The target was beta-toxin Cn5 from Centruroides noxius.

Target sequence: KEGYLVNKSTGCKYGCLLLGKNEGCDKECKAKNQGGSYGYCYAFGCWCEGLPESTPTYPLPNKSCS

Starting minibinder: DEWDELMPYVRLAARGEEERFVREFKRRAREDANFRQFAEQVRDPRIAEFLREAMKAELRERGLVPSGEIPRTADAFFRLALRAARELQ

The two are predicted to dock like this:
């Protein structure tokens, strides 16, 4: 599974500045609570590859970004 | 969250504080490699257009700028960021 990392509290994507390589996005993607393999920045959001199917990604089904 | 670091510049663009935007952006890009790389990216018109549309979507989604002001604010931000980036050369 891959997708935008999402903040469960706000329903918003995990934000970033650059297109491409982003150490912050990669660290968050690989965090224990996410379980991803590689993260980077795309369109101001952290994209994460290799996520478990159980890990939510943006958008959350019942929470809009607020 | 790197988005929070952009909001001061978004607010300056929205308020039309163009000289302050350019001065502060240039200072930040000299101190912060991420802002310098962003400055390099916005000089490419294809990348700038992509990022401008992405910023509009983020501002709308996050509710950070009144929806009617989003196009003007994003346009101003990227015009001023480009100006700042050219002055850094």
């Amino acid at each position: 599974k891959e997708g935008y990392l999402v903040n469960k509290s706000t329903g918003c994507k995990y934000g970033c500045l650059l297109l491409g390589k982003n150490e912050g996005c990669d660290k968050e993607c690989k965090a224990k609570n996410q379980g991803g393999s590689y993260g980077y920045c795309y369109a101001f959001g952290c994209w994460c590859e290799g996520l478990p199917e159980s890990t939510p990604t943006y958008p959350l089904p019942n929470k809009s970004c607020s | 969250d790197e988005w929070d670091e952009l909001m001061p510049y978004v607010r300056l663009a929205a308020r039309g504080e163009e000289e302050r935007f350019v001065r502060e952006f240039k200072r930040r890009a000299r101190e912060d490699a991420n802002f310098r790389q962003f400055a390099e990216q916005v000089r490419d018109p294809r990348i700038a257009e992509f990022l401008r549309e992405a910023m509009k979507a983020e501002l709308r989604e996050r509710g950070l700028v009144p929806s009617g002001e989003i196009p003007r604010t994003a346009d101003a931000f990227f015009r001023l960021a480009l100006r700042a980036a050219r002055e850094l050369q």

All structures here were computer models, and the effects on binding were predicted from them rather than measured.

Trial 1 changed the binder's Glu17 to Asp and Ala84 to Val, and the predicted consequence for complex formation was a gain. Position 17 sat in a loop and position 84 in helix 5. Neither made lasting contact with the target before or after, so the contacts did not explain the improvement. This variant became the working design.

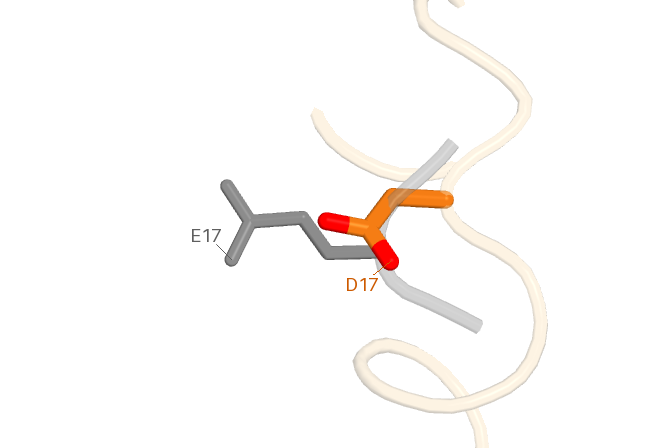
Glu17 to Asp, with no target residue near enough to draw; close-ups show the old side chain in gray, the new one in orange and any target residues in blue. Dashes in these pictures mark polar contacts in a single prediction; the text counts only contacts that most of the models share.

Trial 2 combined Phe35 to Trp, Ala57 to Arg and Glu69 to Thr. Its predicted binding surpassed that of the working design, and all three mutations were carried forward. In helix 3, the larger Trp35 ring lay against target Leu17, as Phe had, while positions 57 and 69 had no steady partner. Elsewhere, binder Leu51 reached target Leu19, Phe78 reached target Phe44, and Glu61 formed a salt bridge with target Lys13, although Gln41 stopped packing against target Leu19. The added contacts may have driven the gain, but no single mutation could be credited.

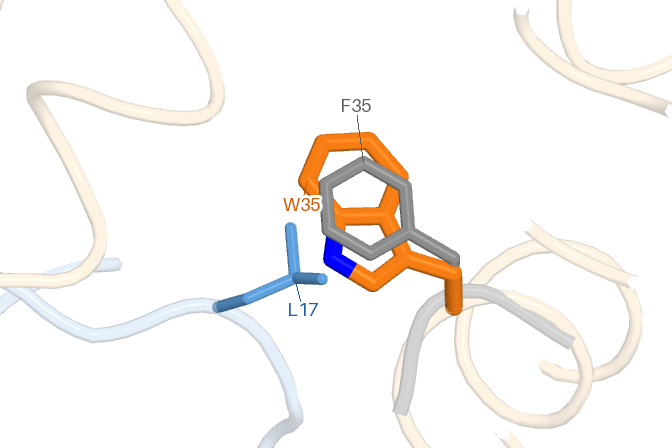
Phe35 to Trp, beside target Leu17.

Trial 3 changed Ser67 to Glu and Ala74 to Val, and the modelled variant was seemingly a weaker binder, so it was dropped. Neither helix 5 position engaged the target in either form. However, Phe78 in the same helix lost its contact with target Phe44, and binder Arg57 came close to the likewise positive target Lys13. Those indirect changes may have outweighed the return of Gln41 packing against target Leu19.

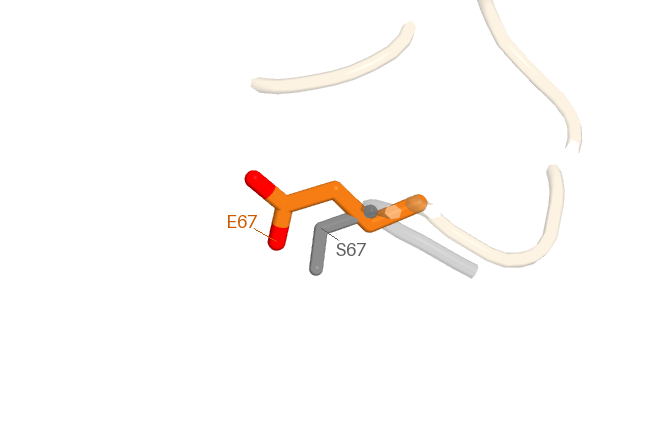
Ser67 to Glu, with no target residue near enough to draw.

Trial 4 set Glu31 to Ile, Ile47 to Leu and Leu64 to Glu against the working design, which kept the predicted advantage. Position 47 in helix 4 only grazed target Leu19 with either side chain, and positions 31 (helix 2) and 64 (a loop) stayed out of the interface. The cost may have arisen elsewhere: binder Glu2 lost its backbone hydrogen bond to target Gly15, while Gln37 and Phe38 came away from target Leu18 and Leu17, respectively.

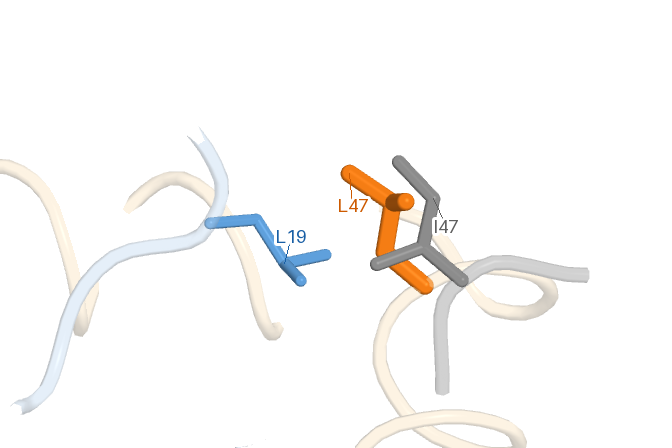
Ile47 to Leu, beside target Leu19.

In trial 5, Asn34 to Asp, Phe50 to Val and Glu53 to Arg made the predicted interaction far weaker. Asp34 kept the contact with target Leu18, and position 53 had none to lose. In helix 4, Phe50 had covered target Leu19, Tyr42 and Ala43, whereas the much smaller Val only brushed Tyr42. Losing that hydrophobic cover was a plausible cause, though the binder's first two residues also lost hydrogen bonds to the target backbone.

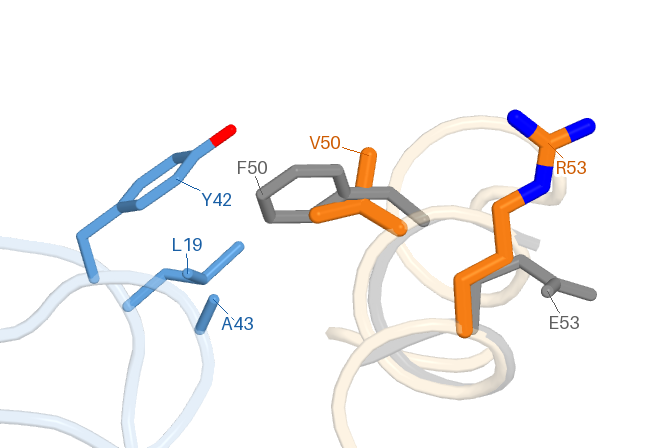
Phe50 to Val and Glu53 to Arg, with target Leu19, Tyr42 and Ala43.

Trial 6 changed Glu2 to Asp, Phe38 to Leu and Phe50 to Val, and the result was a large loss in predicted binding. The variant could not be placed reliably on the target, so its contacts were unknown. Glu2 had lain along target Gly15 to Leu17 and hydrogen-bonded to target Asn22, while Phe38 had bridged target Leu17 and Phe44. Shrinking both, along with Phe50, probably removed too much of the interface.

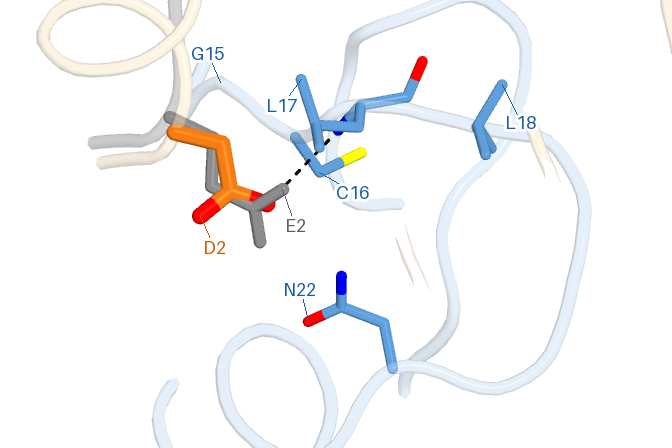
Glu2 to Asp, with target Gly15, Cys16, Leu17, Leu18 and Asn22.

Trial 7 repeated Glu31 to Ile and Ile47 to Leu, leaving Leu64 alone. Computed binding trailed far behind that of the working design. Leu47 now rested against target Leu19, but binder Asn34, Arg62 and Phe78 lost their packing with target Leu18, Cys65 and Phe44, respectively, and new contacts elsewhere apparently did not compensate. Since the pair fared badly on its own, the loop mutation was probably not the problem in trial 4.

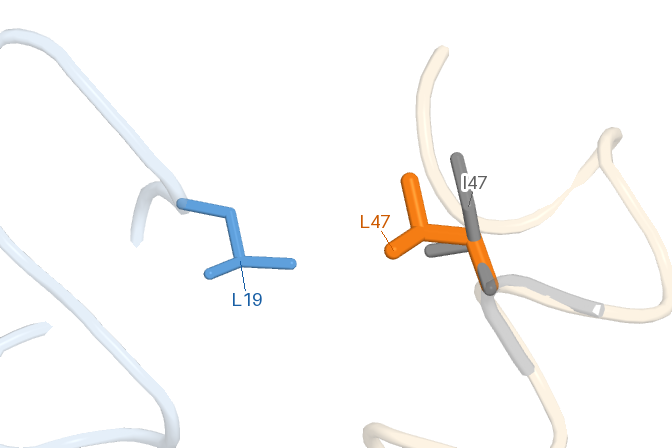
Ile47 to Leu, shown with target Leu19.

Trial 8 compared Glu2 to Leu alone with the working design, and a slight predicted advantage went to the variant. This helix 1 position gave up hydrogen bonds to target Gly15, Leu17 and Asn22, and Leu simply lay against target Gly15, Cys16 and Leu17. A nonpolar side chain costs less to bury than a charged one, which may have just repaid the lost bonds. Binder Gln41 also regained its packing with target Leu19, while contacts made by Asp1, Leu6 and Leu51 lapsed. Leu2 joined the working design.

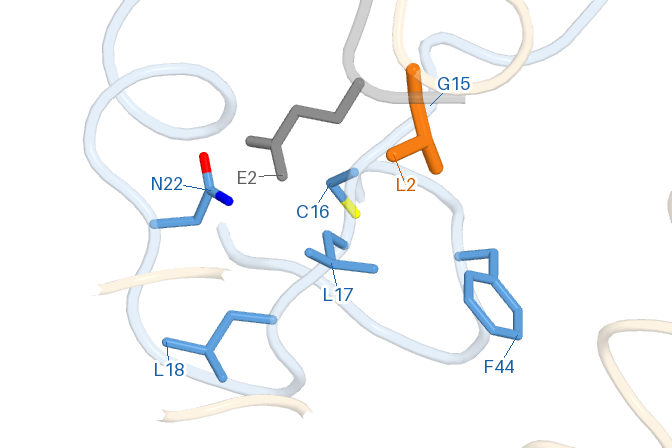
Glu2 to Leu, with target Gly15, Cys16, Leu17, Leu18, Asn22 and Phe44.

In trial 9, Gln37 to Phe, Phe38 to Tyr and Ala54 to Val made the predicted interaction much weaker, and no dependable model of the complex emerged. Gln37 had touched target Leu18, Phe38 had met target Leu17 and Phe44, and Ala54 had sat against target Ala43 and Phe44. A hydroxyl at 38 might have been awkward among nonpolar neighbours, and extra bulk at 37 or 54 might have crowded the fit, but the effects could not be separated.

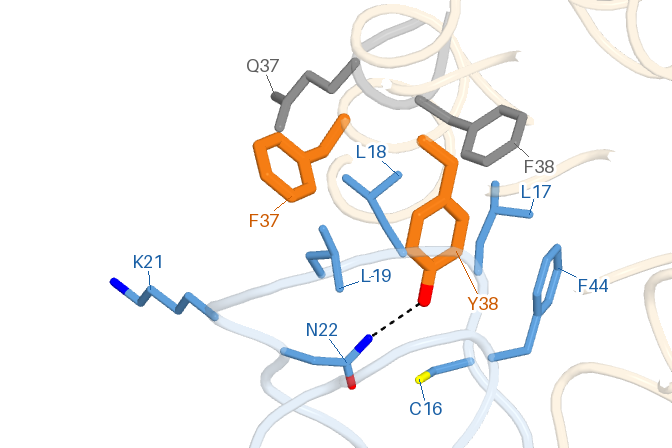
Phe38 to Tyr and Gln37 to Phe, with target residues including Leu17, Leu18 and Phe44.

Trial 10 made three helix 3 mutations, Asn34 to Arg, Phe38 to Leu and Gln41 to Tyr, and the predicted effect on complex formation was a large loss. Arg34 leaned on target Leu17, which Asn had only skimmed. Tyr41 preserved what Gln had done, packing with target Leu18 and Leu19 and hydrogen-bonding to the latter's backbone. Leu38 kept target Leu17 but no longer reached target Phe44, which suggested that the aromatic ring was needed to span the two.

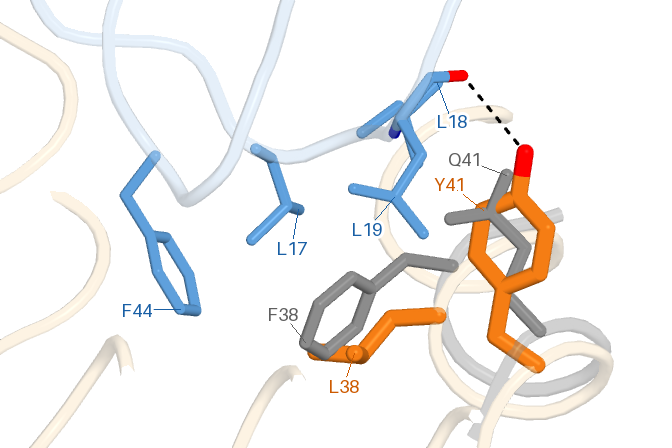
Gln41 to Tyr and Phe38 to Leu, with target Leu17, Leu18, Leu19 and Phe44.

Trial 11 changed only Leu51 to Trp, and predicted binding fell far short of the working design's. From helix 4, Leu51 had contacted target Phe44, whereas Trp also touched target Leu17, Leu18, Leu19 and Ala43. Touching more residues did not mean a better fit. The bulky indole may have crowded the middle of the interface, consistent with binder Gln41 losing its packing against target Leu19.

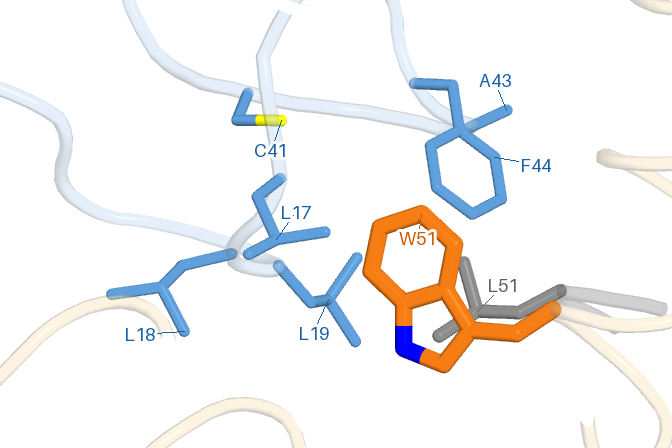
Leu51 to Trp, with target Leu17, Leu18, Leu19, Cys41, Ala43 and Phe44.

Trial 12 paired Leu6 to Ile with Phe38 to Leu, and in the model this was seemingly a much weaker binder. Position 6 in helix 1 remained at the fringe of target Leu17 and Phe44. Leu38 again failed to reach target Phe44, and binder Arg62 lost its hydrogen bond to the backbone of target Lys13. The repeated gap at 38 strengthened the case for Phe, though Ile6 could have contributed.

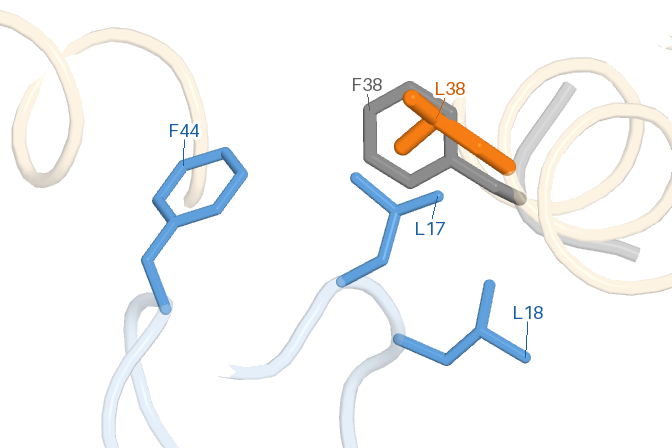
Phe38 to Leu, with target Leu17, Leu18 and Phe44.

Trial 13 tested Leu6 to Val and Gln37 to Asn, and the predicted advantage stayed with the working design. Each mutation removed a carbon from the side chain. Val6 lost even the faint contact with target Leu17 and Phe44, while Asn37 still met target Leu18. Shorter reach may have loosened the fit, but such small contact changes explained little.

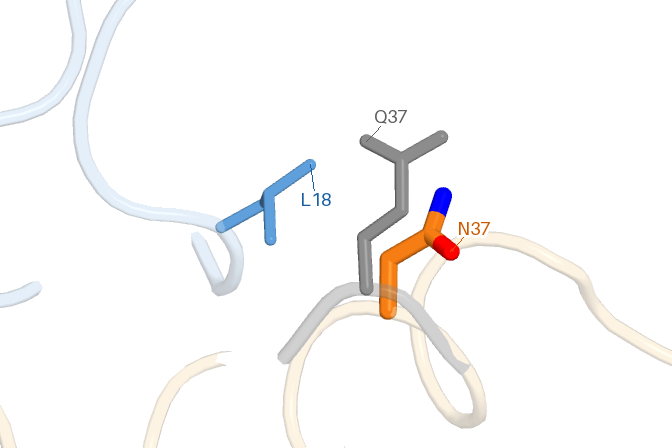
Gln37 to Asn, beside target Leu18.

In trial 14, Leu2 to Glu, Trp35 to Phe and Arg57 to Ala restored three starting residues and made the computed interaction far weaker. Glu2 recovered its hydrogen bonds, and Phe35 still lay against target Leu17. Position 57 lost a glancing contact with target Ala43, and binder Glu61 lost its salt bridge to target Lys13. Because position 2 alone had made only a slight difference, Trp35, Arg57 or both probably mattered more than their own contacts suggested.

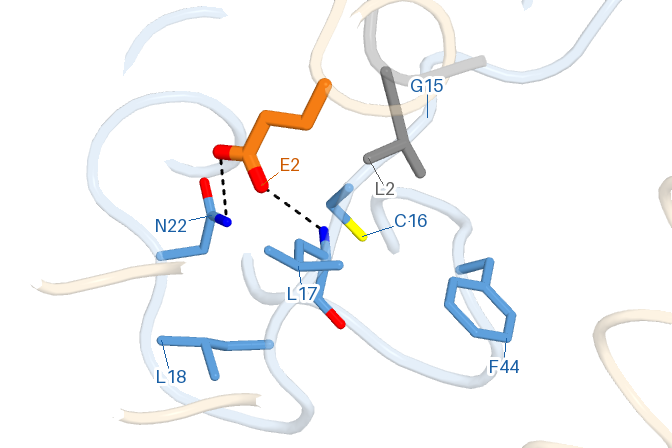
Leu2 to Glu, with target Gly15, Cys16, Leu17, Leu18, Asn22 and Phe44.

Trial 15 changed Asn34 to Leu and Gln37 to Leu, with a large predicted loss as the consequence. Leu34 settled against target Leu17 and Leu18, which Asn had only brushed, and Leu37 kept the contact with target Leu18. Binder Arg62 lost its hydrogen bond to target Lys13, but the local contacts did not explain the size of the drop. This part of helix 3 may have suited polar side chains despite its greasy neighbours.

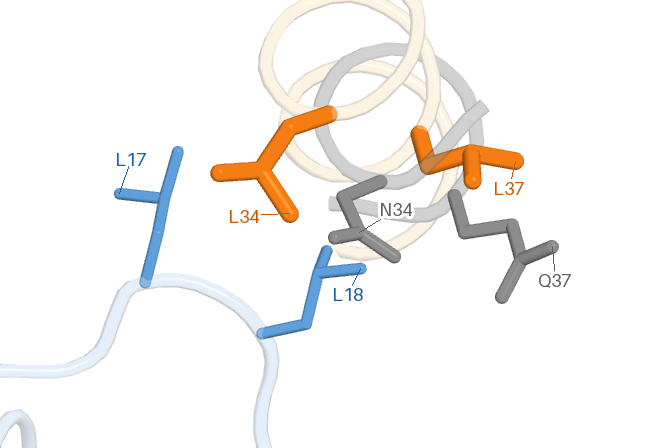
Asn34 to Leu and Gln37 to Leu, with target Leu17 and Leu18.

Trial 16 combined Trp35 to Phe with Phe38 to Leu, and its expected binding lagged far behind that of the working design. The modelled arrangement was too uncertain for its contacts to be read. Both original rings had rested on target Leu17, with Phe38 also meeting target Phe44, so shrinking them together plausibly undermined the hold of helix 3.

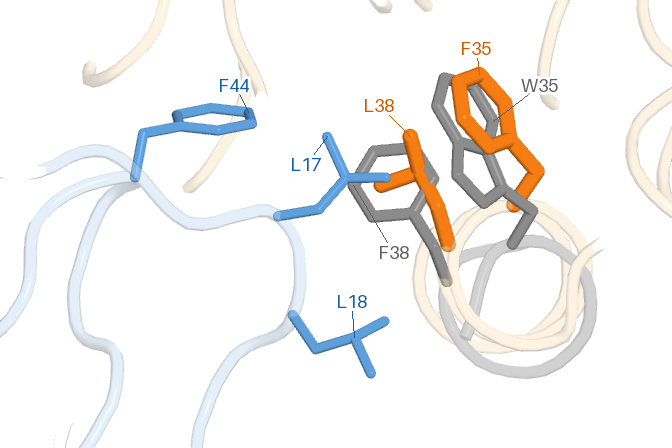
Phe38 to Leu and Trp35 to Phe, with target Leu17, Leu18 and Phe44.

Trial 17 changed Asn34 to Trp alone, and the modelled variant appeared to be a far weaker binder. Trp packed against target Leu18, where Asn had lightly touched target Leu17 and Leu18, and binder Leu6 gained packing with target Phe44. Those contacts did not account for the loss. Asn often stabilizes the start of a helix, so it may have helped shape helix 3, an inference consistent with the poor showing of the variants carrying Asp, Arg or Leu there.

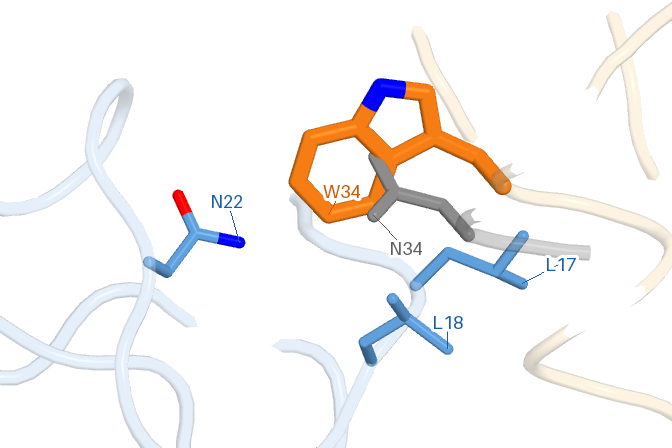
Asn34 to Trp, with target Leu17, Leu18 and Asn22.

The best design overall was the one from trial 8, carrying Glu2 to Leu, Glu17 to Asp, Phe35 to Trp, Ala57 to Arg, Glu69 to Thr and Ala84 to Val. It was predicted to bind far better than the starting design, with moderate confidence in the modelled interface.

Final sequence: DLWDELMPYVRLAARGDEERFVREFKRRAREDANWRQFAEQVRDPRIAEFLREAMKRELRERGLVPSGTIPRTADAFFRLALRVARELQ

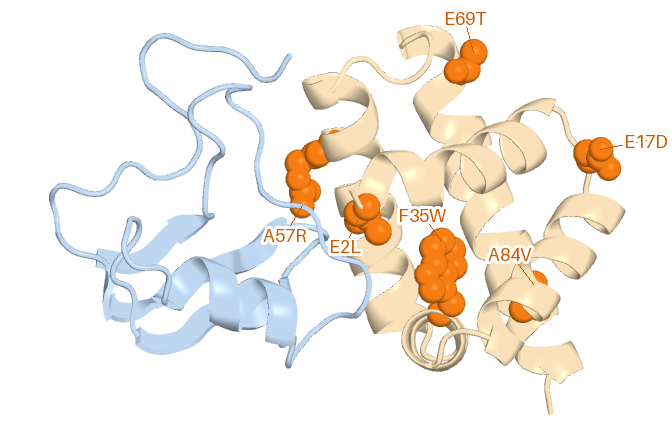
The whole final complex, with the target in pale blue, the binder in pale orange and the side chains that differ from the start as orange spheres.

Taken together, the predictions favored close hydrophobic cover over two stretches of the target, Leu17 to Leu19 and Tyr42 to Phe44. On the binder, that meant aromatic rings at three positions: Trp35 on target Leu17, Phe38 spanning target Leu17 and Phe44, and Phe50 on target Tyr42 and Ala43. Every variant replacing Phe38 or Phe50 fared far worse, although each carried other mutations too. Binder Trp3, Leu51, Ala54, Met55 and Phe78 completed the nonpolar surroundings of target Phe44, and Leu was slightly preferred to Glu at position 2, along target Gly15 to Leu17.

Around that core, the favored design kept polar side chains. These were Asn34 and Gln37 near target Leu18, and Gln41 hydrogen-bonded to the backbone of target Leu19. Acidic Glu58 and Glu61 paired with target Lys13, with Glu61 also bonding to target Tyr58, while Arg62 met the backbone of target Lys13 and lay against target Cys65. The predictions argued against smaller aliphatic residues at binder positions 38 and 50, Trp at 34 or 51, and leucines at both 34 and 37. They also favored checking mutations away from the interface, since these moved predicted binding in both directions.